The starting design was a 63-residue minibinder whose three helices lay against a helix-and-loop patch of a bacterial cysteine dioxygenase. All structures and outcomes here were computed rather than measured, and real binding may differ.

Target sequence: MAYTLDEFAADCRNALTEFPGPPGREKVRRLLERALGDDAFVAAHLGPEAVAPRKLLYQDPDLGFCIVAHVYKGPRSSQPHDHGPSWAIYGQVKGVTEMTDWRLVEPPKGDRPGKVERVRTYDLEPGQAKVYNEGDLHSPMRESETRLIRIEGQNLAKIDRDKFEPL

Starting binder sequence: YEEEVRAFAKNISVKELKTLLQAVQNFQVLNAQGRGGAKDPKELARLLKIAKRVLEDELAARS

Predicted complex (target, then binder):
């Protein structure tokens, strides 16, 4: 039986309601890996007809979390960042993202970016999901086409965030 | 709540347990600072304390 977006969203809502904070997010991470392993789910939302760099698939009316699909047709990377007051979960669908985790060395001040140093670099491969809690600094690097699902604690497109740069 | 966290903890790996325990501890600090986003920070603090204890117990049981 295929795992539908509606079922996945309901399971996420239940996990986040029953388990506030990181425990619920870890449960959502495992649910996301189930969805990533379901061929019908992937084909429906991240198949060849998906083209948008950001498509909001679901926003929970009570909790505010979002399920988002991303299609990046070519190379794409981001500077070290967190998600401000929110958390996020990255679930890799196609291609590989080289993720780096960073540690804050100097906090941001006004227009001056915070200074960060590398802690570790690892691959996020198709079928894998990773939780980034509030303040978890990370940066994706993508050398070719990638497709991913993100779960955002709130719609990150509407949030101002601090800037960071490597030492 | 406690029983549900315990059941979940038994189904994840040692590495996942260690990662989650650290995340819970970090979030306890954020919640105490008013930065966790909780509608009821006192209740969240209570639940996080239970989660921490359950995760610590499970990690110890596997050592």
């Amino acid at each position: 039986m295929a795992y539908t977006l509606d079922e996945f969203a309901a399971d996420c809502r239940n996990a986040l309601t029953e388990f506030p904070g990181p425990p619920g997010r870890e449960k959502v991470r495992r649910l996301l890996e189930r969805a990533l392993g379901d061929d019908a789910f992937v084909a429906a939302h991240l198949g060849p007809e998906a083209v948008a760099p950001r498509k909001l698939l679901y926003q929970d009316p009570d909790l505010g979390f979002c399920i988002v699909a991303h299609v990046y047709k070519g190379p794409r990377s981001s500077q070290p960042h967190d998600h401000g007051p929110s958390w996020a979960i990255y679930g890799q669908v196609k291609g590989v993202t080289e993720m780096t985790d960073w540690r804050l060395v100097e906090p941001p001040k006004g227009d001056r970016p915070g200074k960060v140093e590398r802690v570790r670099t690892y691959d996020l491969e198709p079928g894998q999901a990773k939780v980034y809690n509030e303040g978890d600094l990370h940066s994706p690097m993508r050398e070719s086409e990638t497709r991913l699902i993100r779960i955002e604690g709130q719609n990150l497109a509407k949030i101002d965030r601090d800037k960071f740069e490597p030492l | 709540y406690e029983e549900e966290v315990r059941a979940f903890a038994k189904n994840i790996s040692v590495k996942e347990l260690k990662t989650l325990l650290q995340a819970v501890q970090n979030f306890q600090v954020l919640n105490a600072q008013g930065r966790g986003g909780a509608k009821d920070p006192k209740e969240l603090a209570r639940l996080l304390k239970i989660a921490k204890r359950v995760l610590e117990d499970e990690l110890a049981a596997r050592s």

The binder's first helix ran from target F19 toward target R30. Its second helix covered the target's P22 and P23 and reached E134, while its third rested on the target's P20. This design was the first baseline, the best design so far against which each variant was judged.

The first design changed F to R at position 8, where the ring had lain against target E26, K27 and R30. This yielded a much looser predicted binder. No reliable placement emerged, possibly because arginine brought a positive charge beside two positive target side chains.

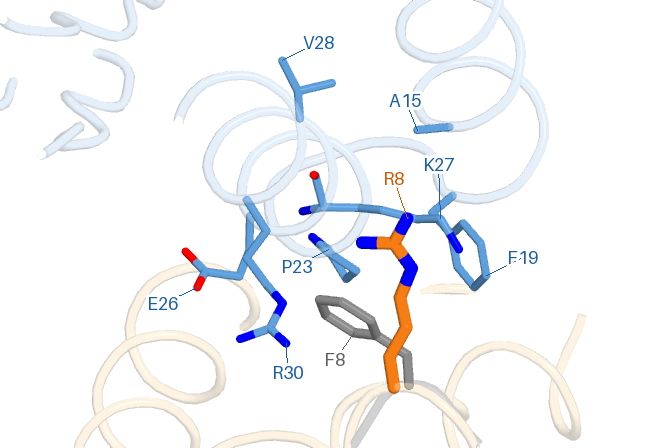
F to R at position 8, overlaid on the earlier pose, with the old side chain gray, the new one orange and target residues, including E26, K27 and R30, blue. The close-ups each come from a single predicted structure, whose polar contacts are dashed; the text counts only contacts that most of the models share.

The next mutation was Y to I at position 1, whose ring had touched target F19. In this variant the modelled hold was far weaker. The binder's position became uncertain, suggesting that a compact, branched side chain could not replace the contact between two aromatic rings.

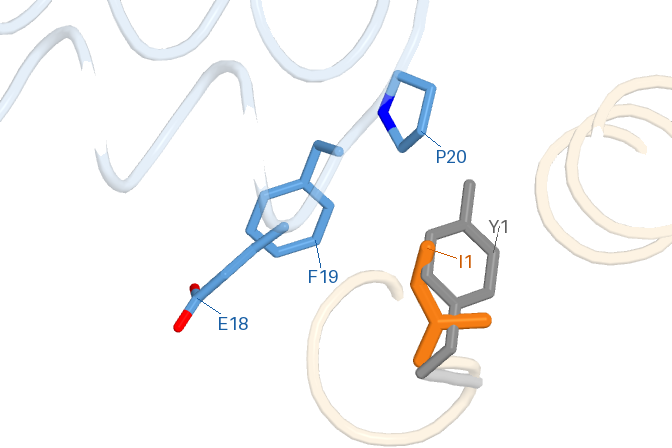
Y to I at position 1, overlaid on the earlier pose near target E18, F19 and P20.

Binder V5 also leaned on target F19. Following V to I at position 5, predicted affinity decreased. There was no dependable pose to inspect, but the site may have lacked room for an extra carbon.

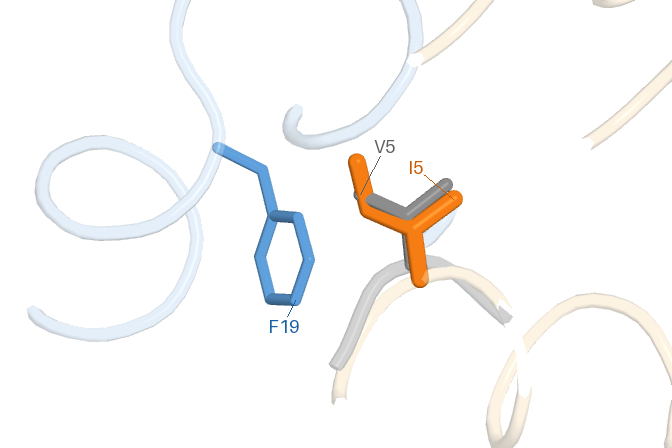
V to I at position 5, overlaid on the earlier pose beside target F19.

Binder L20 sat against target P22, P23 and E26. With L to A at position 20, computed binding went down sharply. The binder found no clear seat, probably because alanine was too short to cover the nonpolar proline rings.

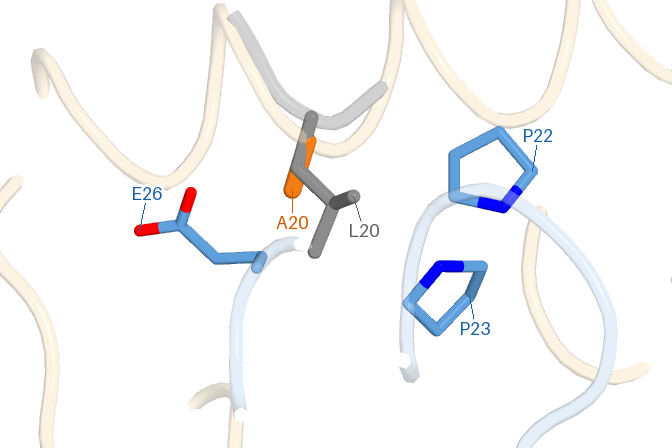
L to A at position 20, overlaid on the earlier pose with target P22, P23 and E26.

Another design tried L to I at position 20, facing the same target residues. Predicted binding worsened, and the pose was again uncertain. Isoleucine matches leucine in size but branches nearer the backbone, so shape appeared to matter as well as bulk.

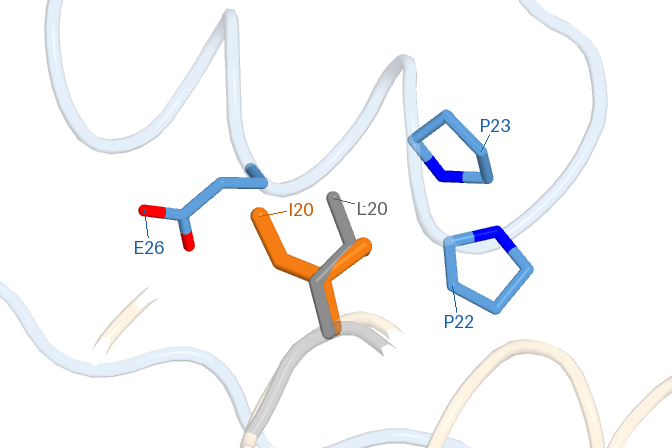
L to I at position 20, overlaid on the earlier pose with target P22, P23 and E26.

Binder E16 formed salt bridges with target R29 and R30, while lying near the like charge of target E26. Changing E to I at position 16 yielded a far looser predicted binder. No trustworthy pose remained, and losing the arginine pairings probably outweighed any relief from repulsion.

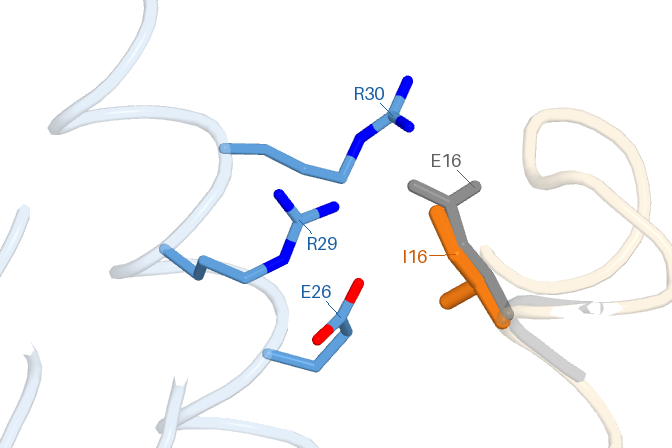
E to I at position 16, overlaid on the earlier pose with target E26, R29 and R30.

Binder E4 touched target F19 and lay near the like charge of target E18. With E to R at position 4, the modelled hold was much stronger. Arginine lay against both residues and formed a salt bridge with E18, apparently turning repulsion into attraction. This design became the baseline.

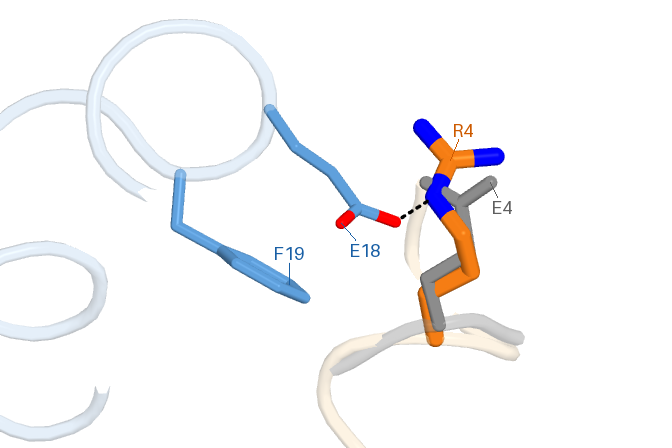
E to R at position 4, beside target E18 and F19.

The next design combined Y to E at position 1 with F to N at position 8, replacing the ring on target F19 and the ring on target E26, K27 and R30. Predicted affinity decreased greatly, and the binder could not be placed reliably. Glutamate may have been a poor partner for target F19, but the two effects could not be separated.

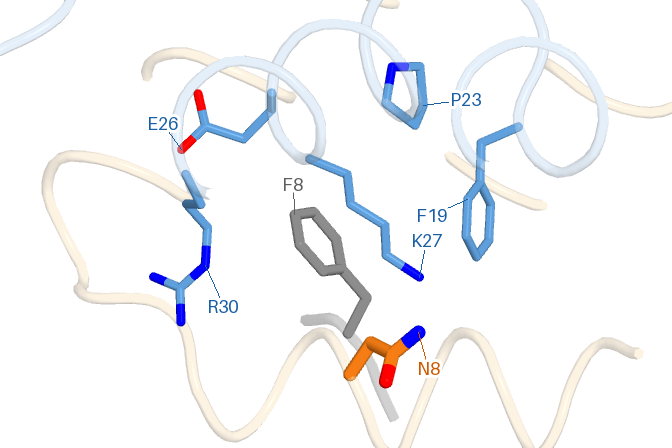
F to N at position 8, overlaid on the earlier pose near target F19, E26, K27 and R30.

Binder I12, in the loop after the first helix, rested on target R30. With I to L at position 12, computed binding went up. Leucine kept that contact and also reached target E26, likely because its branching put bulk farther from the backbone. The mutation joined R4 in the baseline.

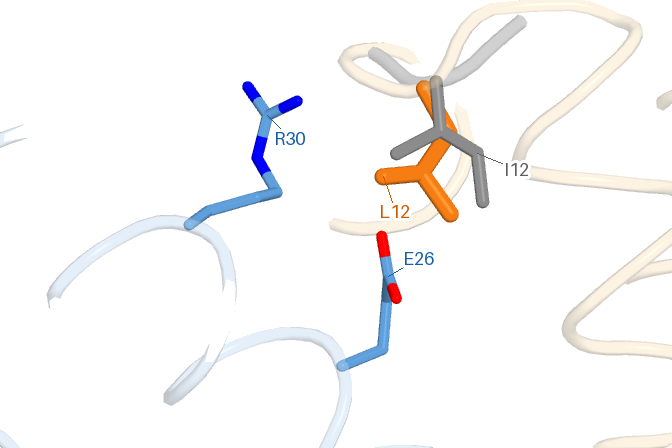
I to L at position 12, beside target E26 and R30.

Next came N to Q at position 11 with F to L at position 27. Binder N11 had made a backbone hydrogen bond to target R30, and F27 had covered target G21, P22, R25 and E134. Predicted binding worsened. Glutamine only grazed R30, and leucine kept just P22 and E134. Elsewhere, binder Y1 and R4 gained hydrogen bonds to the target backbone, but R4 lost its salt bridge. Thinner contact at either mutated site could have been responsible.

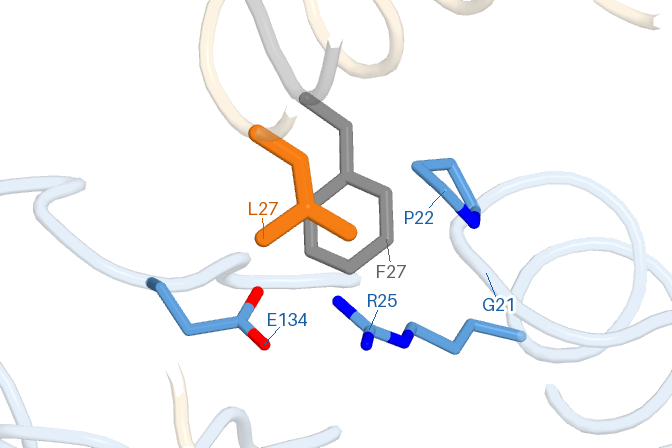
F to L at position 27, near target G21, P22, R25 and E134.

Binder L44, in the third helix, lay on target P20. Changing L to K at position 44 yielded a much looser predicted binder. Lysine scarcely reached the proline, whose nonpolar ring presumably preferred a hydrophobic neighbor.

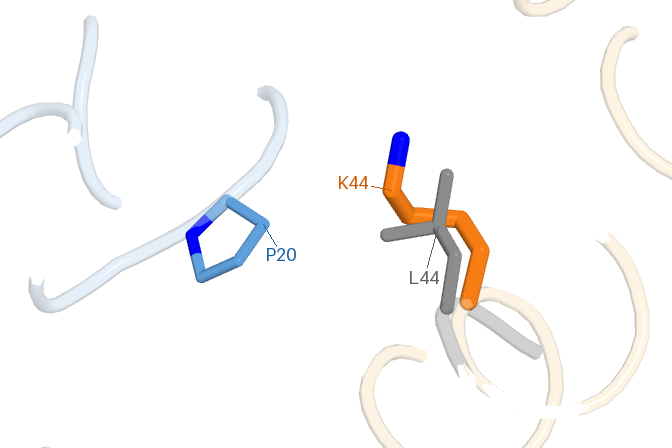
L to K at position 44, beside target P20.

Another design paired E to M at position 16 with F to K at position 27, replacing the partner of target R29 and R30 and the ring over target P22. The modelled hold was far weaker, with no settled pose. Methionine cannot form salt bridges and lysine lacks a flat face, so either change might have contributed.

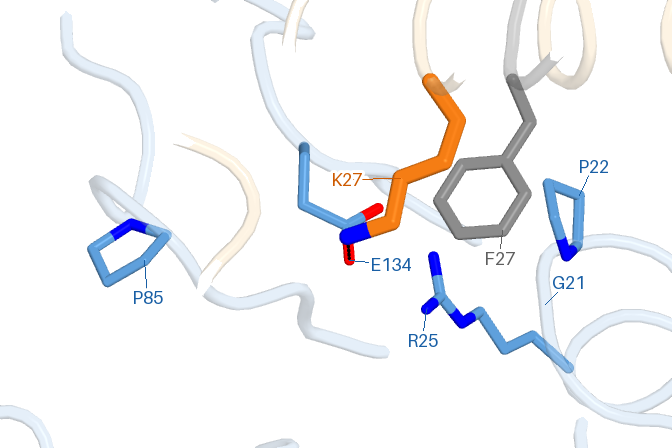
F to K at position 27, near target G21, P22, R25 and E134.

The ring spanning target G21, P22, R25 and E134 was then mutated alone, by F to I at position 27. Predicted affinity decreased greatly. Isoleucine touched target P22, N133 and E134 but lost G21 and R25, and binder R4 traded its salt bridge for a hydrogen bond to the backbone of target E18. A broad ring seemed to fit this surface better than a short, branched side chain.

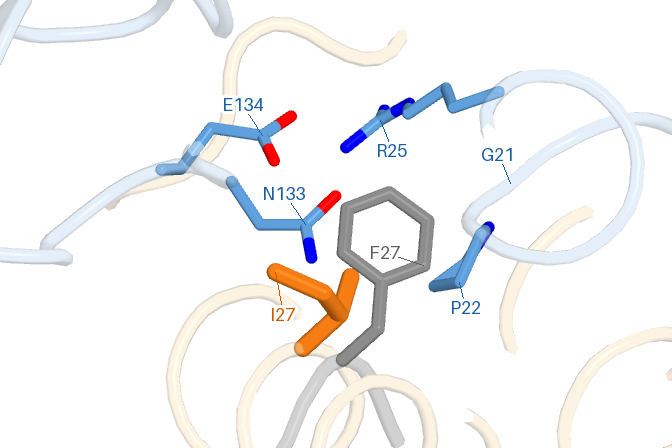
F to I at position 27, near target G21, P22, R25, N133 and E134.

Binder G36, in a loop, only brushed target E134. With G to R at position 36, computed binding went down. Yet arginine formed a salt bridge with E134 and a hydrogen bond to the backbone of target P85. These contacts did not explain the result; perhaps the loop needed glycine's flexibility.

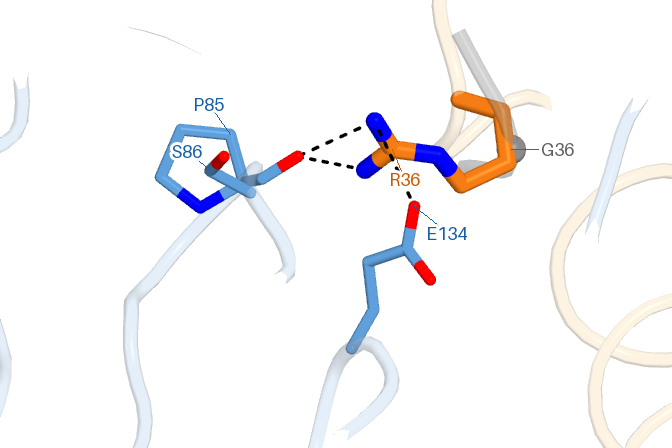
G to R at position 36, near target P85, S86 and E134.

The following design made A to W at position 23 and V to Y at position 24, where the old residues had met target P22 and P23, respectively. Predicted binding worsened markedly. No credible arrangement emerged, and one or both large rings may have crowded the prolines.

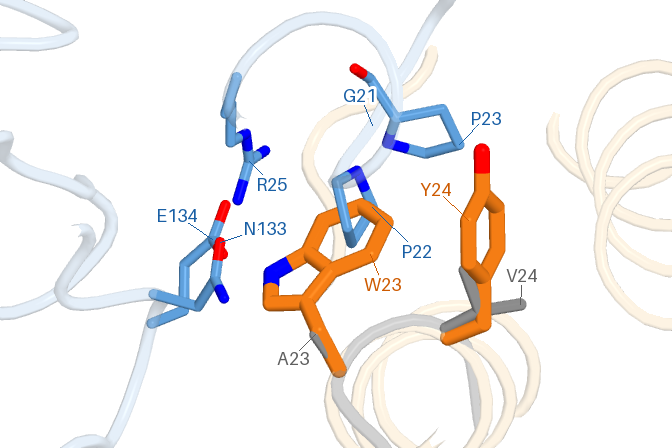
A to W at position 23 and V to Y at position 24, overlaid on the earlier pose near target P22 and P23.

V to S at position 5 was then combined with V to Y at position 24, replacing the valines on target F19 and P23. This yielded a far looser predicted binder, of uncertain placement. Lost nonpolar contact and crowding by tyrosine were both plausible causes.

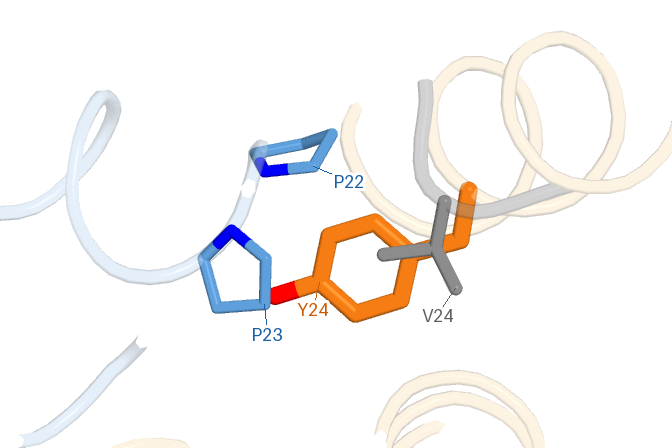
V to Y at position 24, beside target P22 and P23.

The glutamate bridging target R29 and R30 was next changed by E to Y at position 16. The modelled hold was much weaker, and the complex was poorly defined. Like isoleucine and methionine, tyrosine lacked the negative charge that this site appeared to favor.

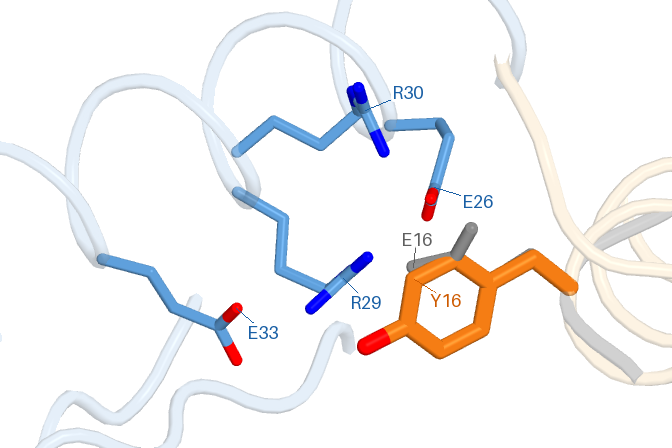
E to Y at position 16, overlaid on the earlier pose near target E26, R29 and R30.

Another design joined F to N at position 8 with N to E at position 11. The ring had touched target E26, K27 and R30, and binder N11 had made its backbone hydrogen bond to R30. Predicted affinity increased. Binder N8 touched target F19 and hydrogen-bonded to target K27, while binder E11 took over the salt bridge to target R30 from binder E16. Polar partners plausibly suited this positive patch, although neither mutation was tested alone. Both entered the baseline.

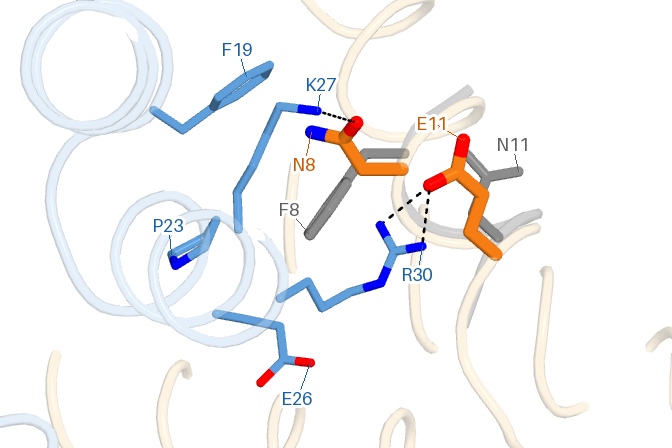
F to N at position 8 and N to E at position 11, near target F19, K27 and R30.

N to F at position 8 was then tried with F to A at position 27. In the baseline, the asparagine met target F19 and K27, and the ring met target G21, P22 and E134. Computed binding went down. Binder F8 touched target F19, E26, K27 and R30 without the hydrogen bond, and alanine reached only target P22. Either loss could have mattered.

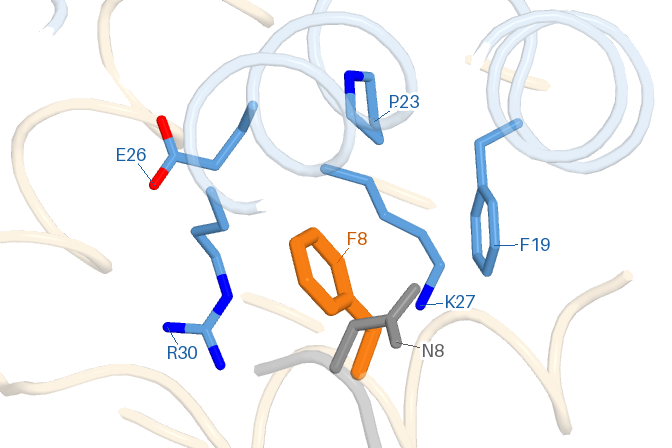
N to F at position 8, near target F19, E26, K27 and R30.

The best design overall carried E to R at position 4, F to N at position 8, N to E at position 11 and I to L at position 12. It was predicted to bind far better than the start, with a confidently modelled interface.

Final binder sequence: YEERVRANAKELSVKELKTLLQAVQNFQVLNAQGRGGAKDPKELARLLKIAKRVLEDELAARS

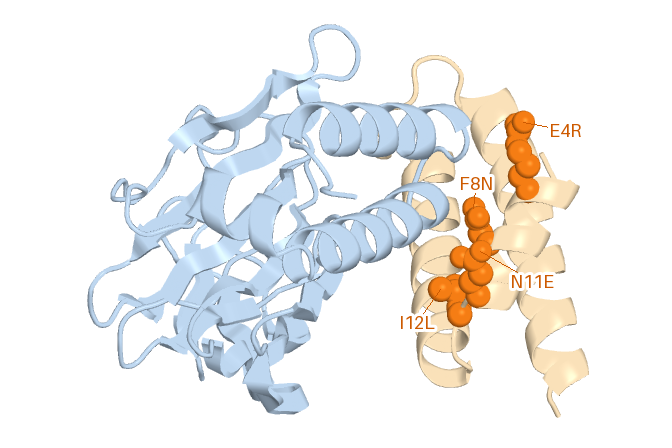
The whole final complex, with the target pale blue, the binder pale orange and side chains that differ from the start as orange spheres.

Taken together, the predictions favored closely fitted nonpolar side chains over the target's F19 and nearby prolines. Binder Y1 and V5 met target F19, binder L44 and L47 met target P20, and binder L20, A23, V24 and the aromatic F27 covered target P22 and P23. Around this core they favored complementary charged and polar groups: acids at binder positions 11 and 16 for target R30 and R29, and asparagine at 8, in company with E11, for target K27. They also favored leucine at 12 and arginine at 4, although that arginine's salt bridge to target E18 was absent from the final model.

The predictions argued against positive charge at binder positions 8 and 44, removing the acid at 16, and replacing the rings at 1 and 27 or the loop glycine at 36. Even modest reshaping at 5 or 20 was unfavorable, as were the combinations that put bulky rings at 23 or 24.